Lecture notes: building a nanobody interface on a PTS sugar transporter subunit IIB

The target is PTS sugar transporter subunit IIB from Gammaproteobacteria, and the binder is a nanobody. Residues are numbered sequentially along each chain shown.

Target sequence: MNKILLVCAAGMSTSMLMKRMKDYACSIGHESVIEAHGVDVLKDVIAKYDVVLVAPQIRFKLAEIQKLAEMHGKKSDAINPLQYGAMNGEKVYQQAIDLISSK

Starting nanobody sequence: QVQLQESGGGLVQAGGSLRLSCAASGNIYRIIYSGWYRQAPGKEREFVAGIFDNGRTYYADSVKGRFTISRDNAKNTVYLQMNSLKPEDTAVYYCAVDAATEDEPEEPYEYWGQGTQVTVSS

This is the structural model for those sequences.
Amino acid sequence: MNKILLVCAAGMSTSMLMKRMKDYACSIGHESVIEAHGVDVLKDVIAKYDVVLVAPQIRFKLAEIQKLAEMHGKKSDAINPLQYGAMNGEKVYQQAIDLISSK
Amino acid sequence: QVQLQESGGGLVQAGGSLRLSCAASGNIYRIIYSGWYRQAPGKEREFVAGIFDNGRTYYADSVKGRFTISRDNAKNTVYLQMNSLKPEDTAVYYCAVDAATEDEPEEPYEYWGQGTQVTVSS
Repeated sequence: MNKILLVCAAGMSTSMLMKRMKDYACSIGHESVIEAHGVDVLKDVIAKYDVVLVAPQIRFKLAEIQKLAEMHGKKSDAINPLQYGAMNGEKVYQQAIDLISSK
Repeated sequence: QVQLQESGGGLVQAGGSLRLSCAASGNIYRIIYSGWYRQAPGKEREFVAGIFDNGRTYYADSVKGRFTISRDNAKNTVYLQMNSLKPEDTAVYYCAVDAATEDEPEEPYEYWGQGTQVTVSS
């Protein structure tokens, strides 16, 4: 089971992107947990997840988020903004899986 | 590379309006995302508004209904129309984009402007 965290800014909706990611995961037989949290609670929740993806709107916090993720042994990266803007759940999900598998 | 220049900041009375502009220049292939951010003294930088190349917009809750982001693709310029300004909106406003250059059209990078001061007096 893959546990994917999307980090977003307050007031942002990621519900459609998350739904499309969940739908794709289901279609390929993956059991995945995909959840979104604001950066303000990240320290409290990060240990529950395998990988952290950062929304383009808060990409300026990427270095801070990556440092925290490394302290917990977690991979992280900014979501490809082309795929985020298009709500491409398949490609964003694949980005997360590729990060989990990377060395 | 890509350079961003903000303009339109200044001093305004509460209830007033300002329009910020951010002009992008350089060997731009595509601007995928443009965003406005702000930082008040002693506070962390925060997201204000963003727009993607398909026209989809996002706003922080604190500015919804008062601020409007828009773009002019012919000029590679993004705008922030700020209405009903409050003293709490006082900050340095920064423009940022995710853009691909003609050298690397498949690889967007993040670029930032230098910021423009907005001061709202009571």

Everything reported here about structure or binding was computed by a model; none of it was measured in a laboratory.

The first design carried F52L/D98Q, and it ranked far worse than the parent sequence, which was kept. Phe52 sits in the nanobody's second CDR loop, where it packed against Pro56, Tyr84 and Gly85 of the target. Asp98, in the third CDR loop, formed a salt bridge with the target's Arg59 and also touched Pro81. The model could not place the variant with confidence, so its new contacts are unknown. A likely reason is that leucine lacks the flat aromatic face of Phe52 and glutamine lacks the charge of Asp98, but the two mutations came together and neither can be blamed alone.

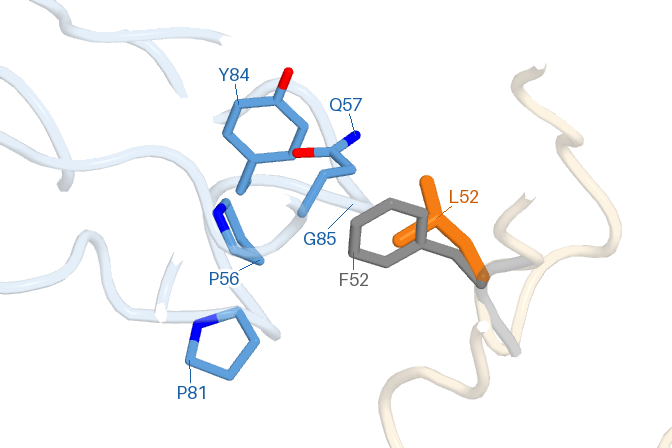
Close-up of F52L laid onto the parent's pose, with the old side chain in gray, the new one in orange and target residues Pro56, Gln57, Pro81, Tyr84 and Gly85 in blue. The close-ups each come from a single predicted structure, whose polar contacts are dashed; the text follows the consensus of the predictions, so the two can differ.

Next came R30V, a single mutation in the first CDR loop, and it ranked worse. The parent sequence stayed in place. Arg30 made only marginal contact with the target's Leu82, and valine gave no reliable placement. Valine is shorter and uncharged, yet so slight a contact does not explain why the arginine mattered.

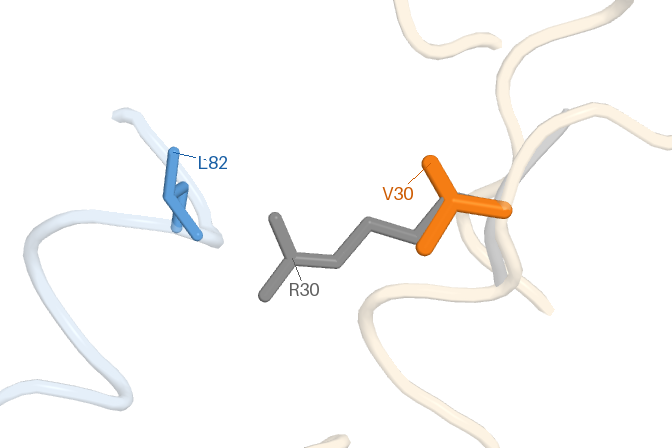
Close-up of R30V beside target residue Leu82.

The design N54G/D98N/P108A ranked better than the parent sequence and replaced it. Asn54, in the second CDR loop, had hydrogen-bonded to the backbone of the target's Gly85; glycine has no side chain to do this, and the contact vanished. At position 98, asparagine kept the packing on Pro81 but, being neutral, could not keep the salt bridge with Arg59. Pro108, also in the third CDR loop, had packed on Pro81, and alanine only grazed it. Every listed change is a loss, so the contacts do not account for the predicted gain, and the three mutations cannot be ranked against one another.

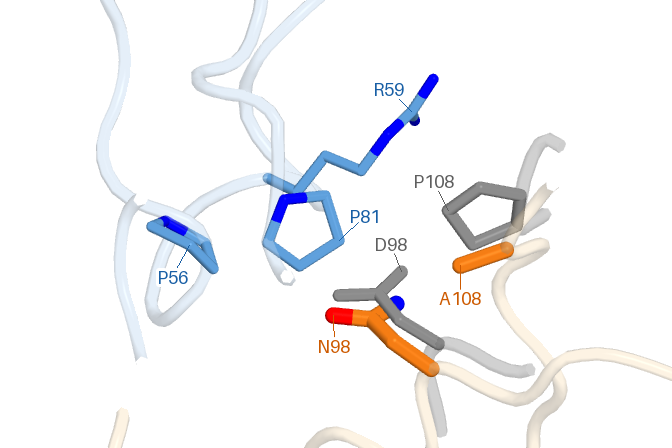
Close-up of D98N and P108A near target residues Pro56, Arg59 and Pro81.

On this new parent sequence, R30L/Y59M/E110L had a strongly negative predicted effect, and it was dropped. Arg30 still only skimmed Leu82, and Tyr59, in the second CDR loop, did little more with the target's Gly11. Glu110, in the third CDR loop, had the more substantial role, packing on Arg59. No trustworthy pose emerged for the variant. Replacing an acidic residue beside an arginine with a greasy leucine probably removed a favorable attraction, though the other two mutations may have contributed.

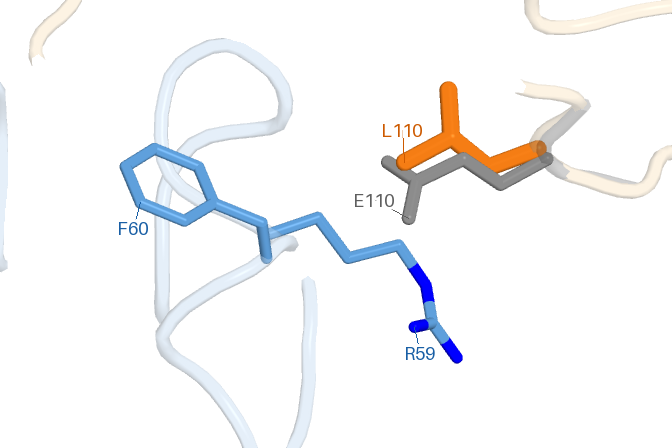
Close-up of E110L laid onto the parent's pose, near target residues Arg59 and Phe60.

G54N, tested by itself, put back the asparagine of the starting nanobody. It ranked far worse, and glycine was retained. Gly54 had no lasting contact with the target, so nothing obvious was given up. The old hydrogen bond to Gly85 might have been expected to return, but the model gave no dependable pose in which to look for it. The contacts leave this result unexplained.

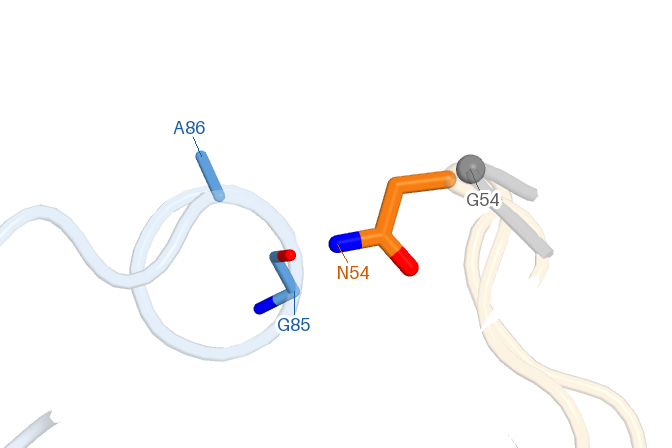
Close-up of G54N laid onto the parent's pose, near target residues Gly85 and Ala86.

With Y33N/N98F the predicted effect was again strongly negative, and the parent sequence was unchanged. Tyr33, in the first CDR loop, packed on the target's Gln57, while Asn98 lay against Pro81. The variant's position was too uncertain to read. Asparagine is smaller than tyrosine and has no ring to spread over Gln57, which may have hurt; phenylalanine at 98 arrived at the same time, so its own effect is hidden.

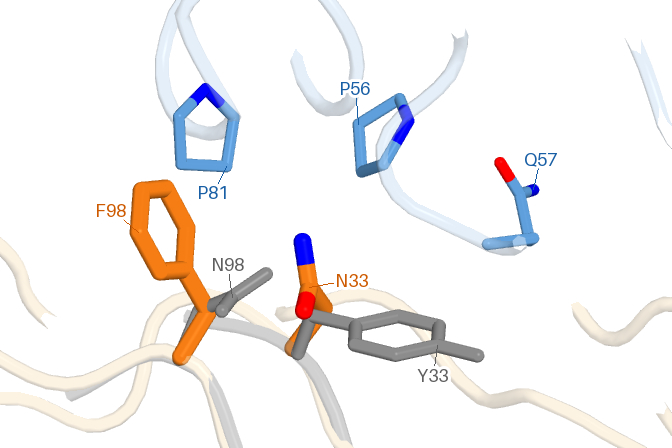
Close-up of Y33N and N98F laid onto the parent's pose, near target residues Pro56, Gln57 and Pro81.

R30V was then tried again, now on the improved parent sequence. It ranked far worse and was rejected. As before, Arg30 barely met Leu82, and the valine variant had no reliable pose. The repeat shows that the model's preference for arginine over valine held in two different backgrounds, although the contacts still do not say why.

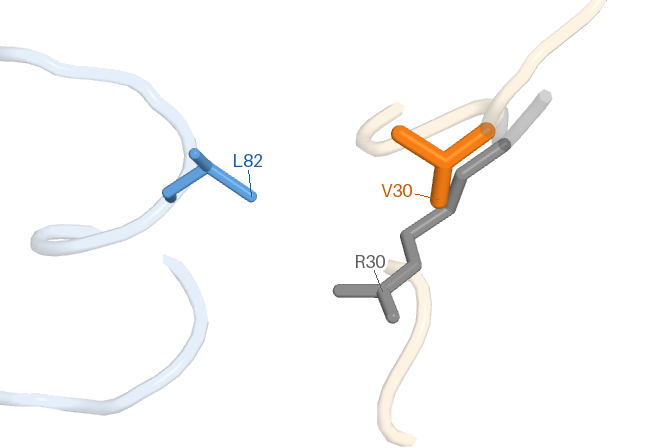
Close-up of R30V laid onto the parent's pose, near target residue Leu82.

N98H ranked better and became the new parent sequence. Asn98 had packed on Pro81; His98 turned its contacts to Pro56 and Arg59 instead. The imidazole ring is larger than asparagine's amide, and that extra flat surface may be what let it cover two target residues. Elsewhere, the nanobody's framework residue Asp61 picked up contact with Gly11. This mutation was made alone, so the predicted gain belongs to it.

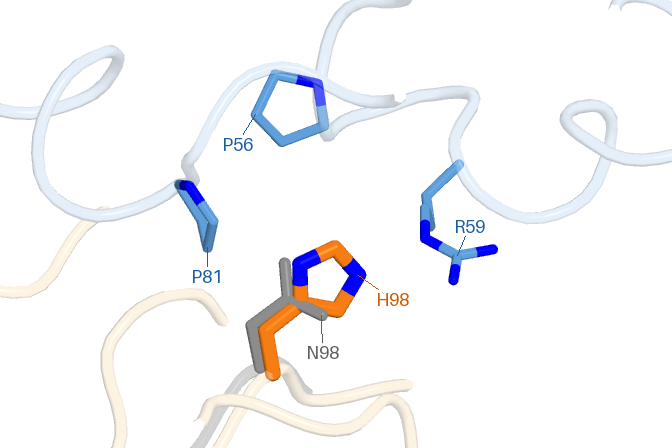
Close-up of N98H near target residues Pro56, Arg59 and Pro81.

F52S returned to the second CDR loop and ranked far worse, so Phe52 was kept. In the parent sequence Phe52 touched Pro56, Gln57, Tyr84 and Gly85, a broad patch for one side chain. The serine variant had no confident placement. Serine is small and polar, and it probably left much of that patch uncovered.

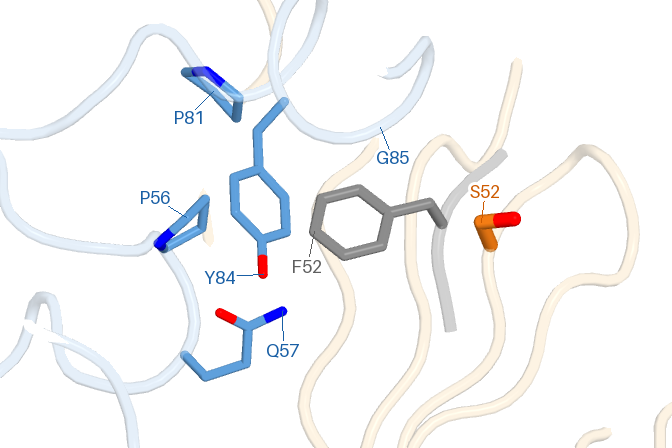
Close-up of F52S near target residues Pro56, Gln57, Pro81, Tyr84 and Gly85.

At the same position, F52E also had a strongly negative predicted effect, and the parent sequence survived. Here the new contacts could be read. Glu52 formed a hydrogen bond with Gln57 and still packed on Tyr84, but contact with Pro56 and Gly85 was gone. Asp61 also lost Gly11, and His98 lost Arg59. One polar bond seems a poor exchange for an aromatic ring, since a charged side chain is costly to bury against largely nonpolar neighbors.

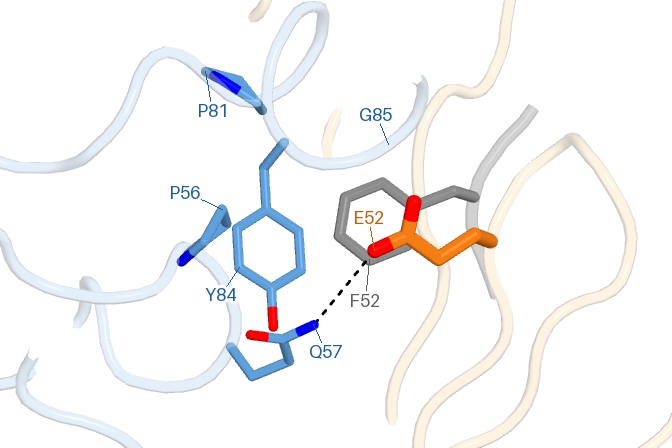
Close-up of F52E near target residues Pro56, Gln57, Pro81, Tyr84 and Gly85.

The triple mutation D53R/R56H/Y58K, all within the second CDR loop, ranked worse and was not carried forward. Asp53 had only brushed Leu82, and Arg53 made no stable contact at all. Arg56 had packed on the target's Met87, whereas His56 just grazed Gly85 and Met87. Tyr58 had packed on Met12 and Tyr84; Lys58 stayed on Met12 and hydrogen-bonded to the backbone of Ser13, but let go of Tyr84. Losing aromatic and long-chain packing is a plausible cause, but the share of each mutation is unknown.

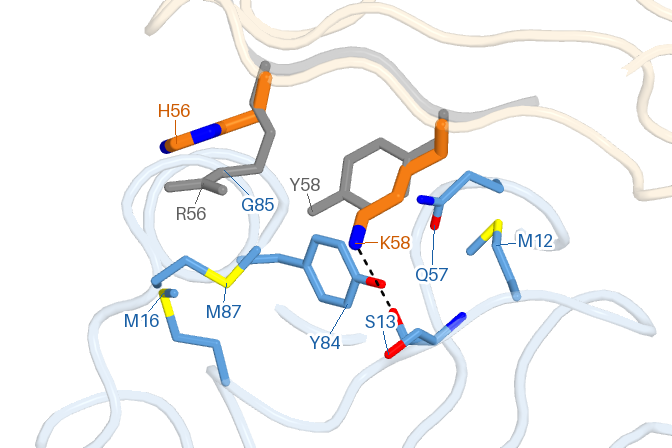
Close-up of Y58K and R56H near target residues Met12, Ser13, Met16, Gln57, Tyr84, Gly85 and Met87.

G54N/Y58F ranked better, and it took over as the parent sequence. Asn54 now hydrogen-bonded to the backbone of Gly85. Phe58 kept Met12 and Tyr84 and added Met87, a nonpolar neighbor that suits a ring without a hydroxyl. Phe52 also reached Pro81, and Arg56 gained a hydrogen bond to the backbone of Gly85. G54N had failed alone in an earlier background, before His98 was present, so its value appears to depend on context; this pair does not show which mutation brought the gain.

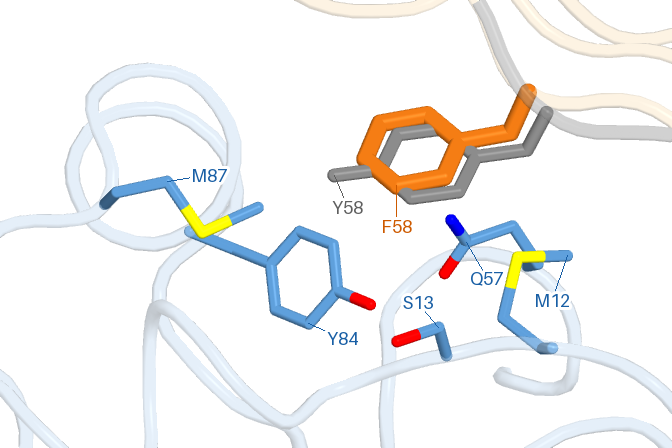
Close-up of Y58F near target residues Met12, Ser13, Gln57, Tyr84 and Met87.

D53I, a single mutation, had a positive predicted effect and was adopted. The listed contact did not change: both Asp53 and Ile53 only brushed Leu82. A nonpolar side chain may simply be more at ease than a charged one beside leucine, but the contacts offer little direct support for this.

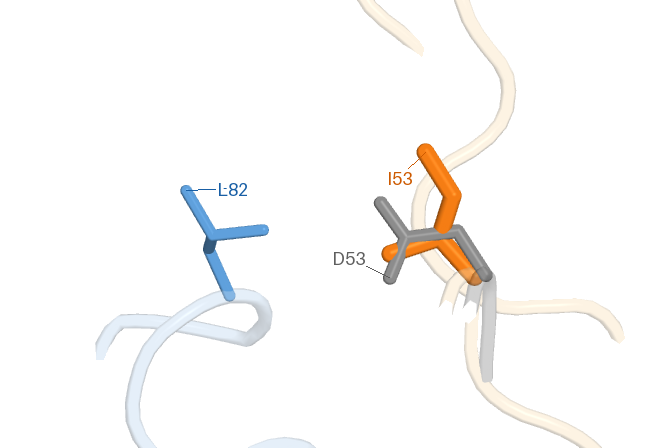
Close-up of D53I near target residue Leu82.

R56Q ranked worse, leaving the parent sequence as it was. Arg56 hydrogen-bonded to the backbone of Gly85 and packed on Met87, despite lying near the target's Arg20, which carries the same charge. Gln56 removed that repulsion but only grazed Gly85 and Met87. The shorter side chain probably reached less well, and the lost contacts seem to have outweighed the relief.

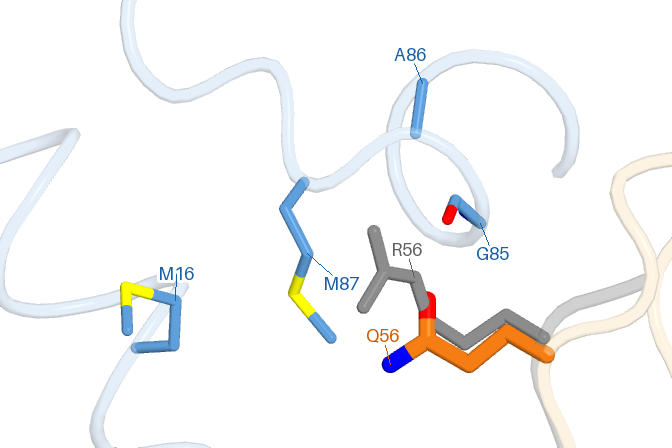
Close-up of R56Q near target residues Met16, Gly85, Ala86 and Met87.

Y33F/F52L ranked far worse, and both aromatic residues of the parent sequence were kept. Tyr33 packed on Gln57, and Phe52 by now covered Pro56, Gln57, Pro81, Tyr84 and Gly85. Neither replacement could be placed confidently. Leucine at 52 had already appeared in a poorly ranked pair, and its lack of a ring is again a reasonable suspect, but Y33F was present too.

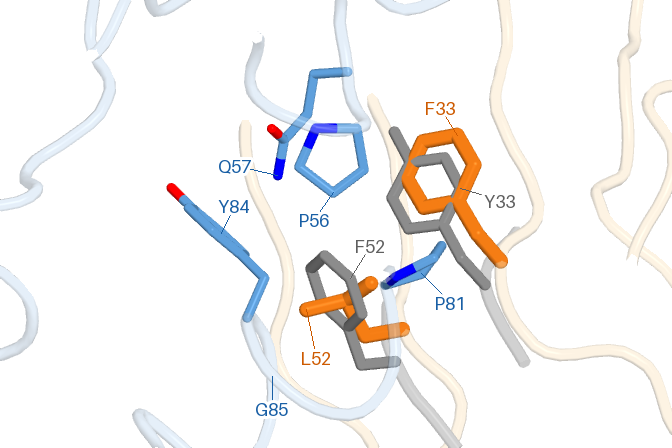
Close-up of F52L and Y33F near target residues Pro56, Gln57, Pro81, Tyr84 and Gly85.

R56N gave position 56 a still shorter side chain, and the design ranked worse, so Arg56 remained. Asn56 kept the hydrogen bond to the backbone of Gly85 but lost the packing on Met87. Together with R56Q, this suggests that the hydrogen bond alone is not enough, and that the long arginine chain earns its place partly by covering Met87.

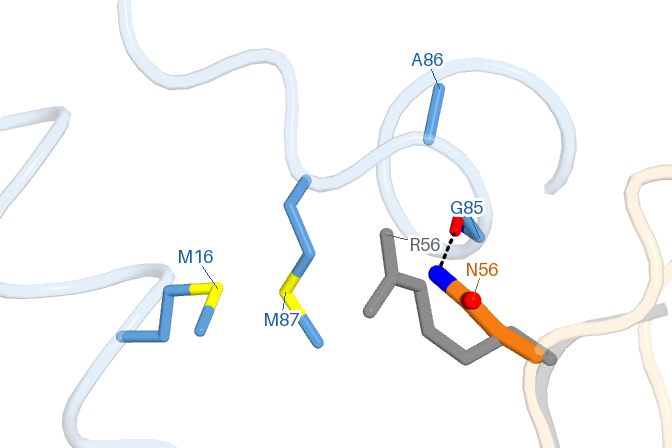
Close-up of R56N near target residues Met16, Gly85, Ala86 and Met87.

R30H/Y33F/E110H had a strongly negative predicted effect and was set aside. His30 had no steady contact, where Arg30 had slightly touched Leu82. Phe33 still packed on Gln57, and His110 still packed on Arg59 and Phe60, just as Glu110 had. Phe52 lost its contact with Gln57. Glutamate's negative charge beside Arg59 is one thing histidine would not supply, but the small change in contacts does not explain so large a drop.

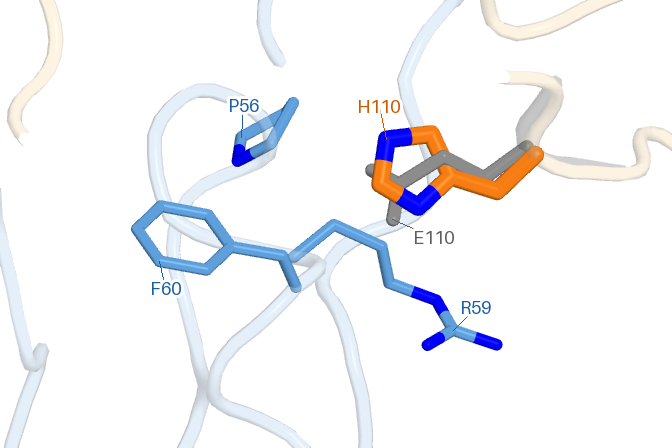
Close-up of E110H near target residues Pro56, Arg59 and Phe60.

I53V/R56G/F58V ranked far worse, and the parent sequence stood. Val53 brushed Leu82 much as Ile53 had. Gly56, with no side chain, lost both the hydrogen bond to Gly85 and the packing on Met87. Val58 held on to Met12 but gave up Tyr84 and Met87, and Phe52 lost Gln57. The shared theme is lost side-chain surface, most visibly at 56 and 58, though the mutations were not tested apart.

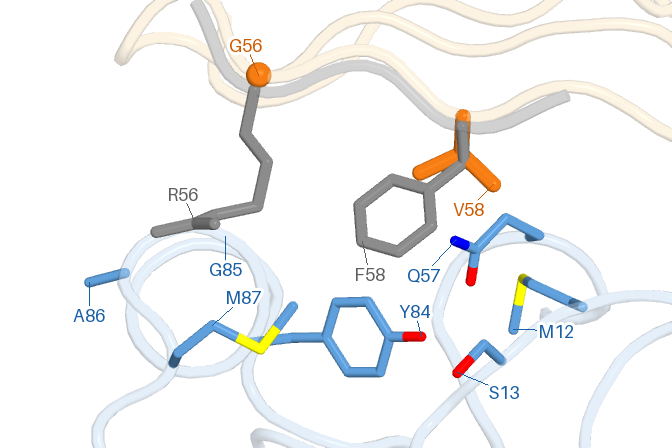
Close-up of F58V and R56G near target residues Met12, Ser13, Gln57, Tyr84, Gly85, Ala86 and Met87.

The best design overall was the one that adopted D53I. It differs from the starting nanobody by D53I/Y58F/D98H/P108A, with Asn54 back in its original form, and it ranked far better than the start.

Final nanobody sequence: QVQLQESGGGLVQAGGSLRLSCAASGNIYRIIYSGWYRQAPGKEREFVAGIFINGRTFYADSVKGRFTISRDNAKNTVYLQMNSLKPEDTAVYYCAVHAATEDEPEEAYEYWGQGTQVTVSS

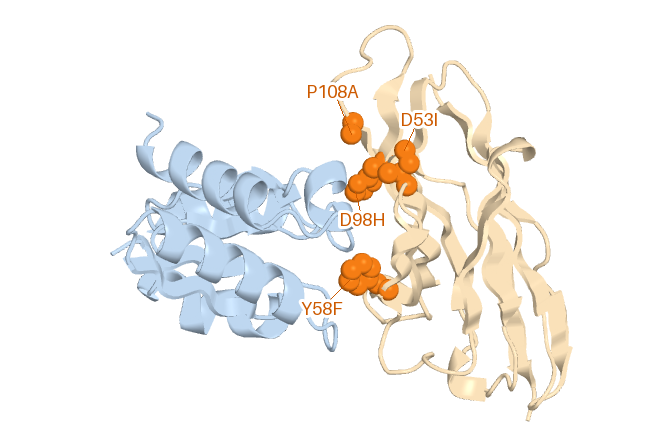
The whole final complex, with the target in pale blue, the nanobody in pale orange and the side chains that differ from the start as orange spheres.

What does this target want from a binder? The predictions favor an aromatic anchor at position 52, set against Pro56, Gln57, Pro81, Tyr84 and Gly85. Serine and glutamate each failed there alone, and leucine failed in two combinations. Position 58 seems to want a ring as well, with phenylalanine well matched to Met12, Tyr84 and Met87; lysine and valine appeared only in poorly ranked groups. Position 56 favors arginine, long enough to cover Met87 while bonding to the backbone of Gly85, and shortening it to glutamine or asparagine was unfavorable even though Arg20 lies nearby.

At position 98, histidine against Pro56 and Arg59 was preferred to asparagine, so the original salt bridge was not essential. Isoleucine beat aspartate at 53, and arginine should be kept at 30, but the contacts explain neither choice well. Asparagine at 54 can bond to Gly85, yet its benefit depended on the surrounding sequence. Tyr33 and Glu110 are best left alone for now, since their replacements were tried only alongside other mutations.

Several framework residues were never varied: Tyr37 and Phe47 at Gln57, Glu44 paired with Lys61, and Arg45 and Trp112 on Phe60. They are part of the final predicted interface, but their individual importance is untested. The main things to avoid are small or charged side chains in place of Phe52, shortened side chains at 56, and the assumption that a mutation that fails in one background must fail in all.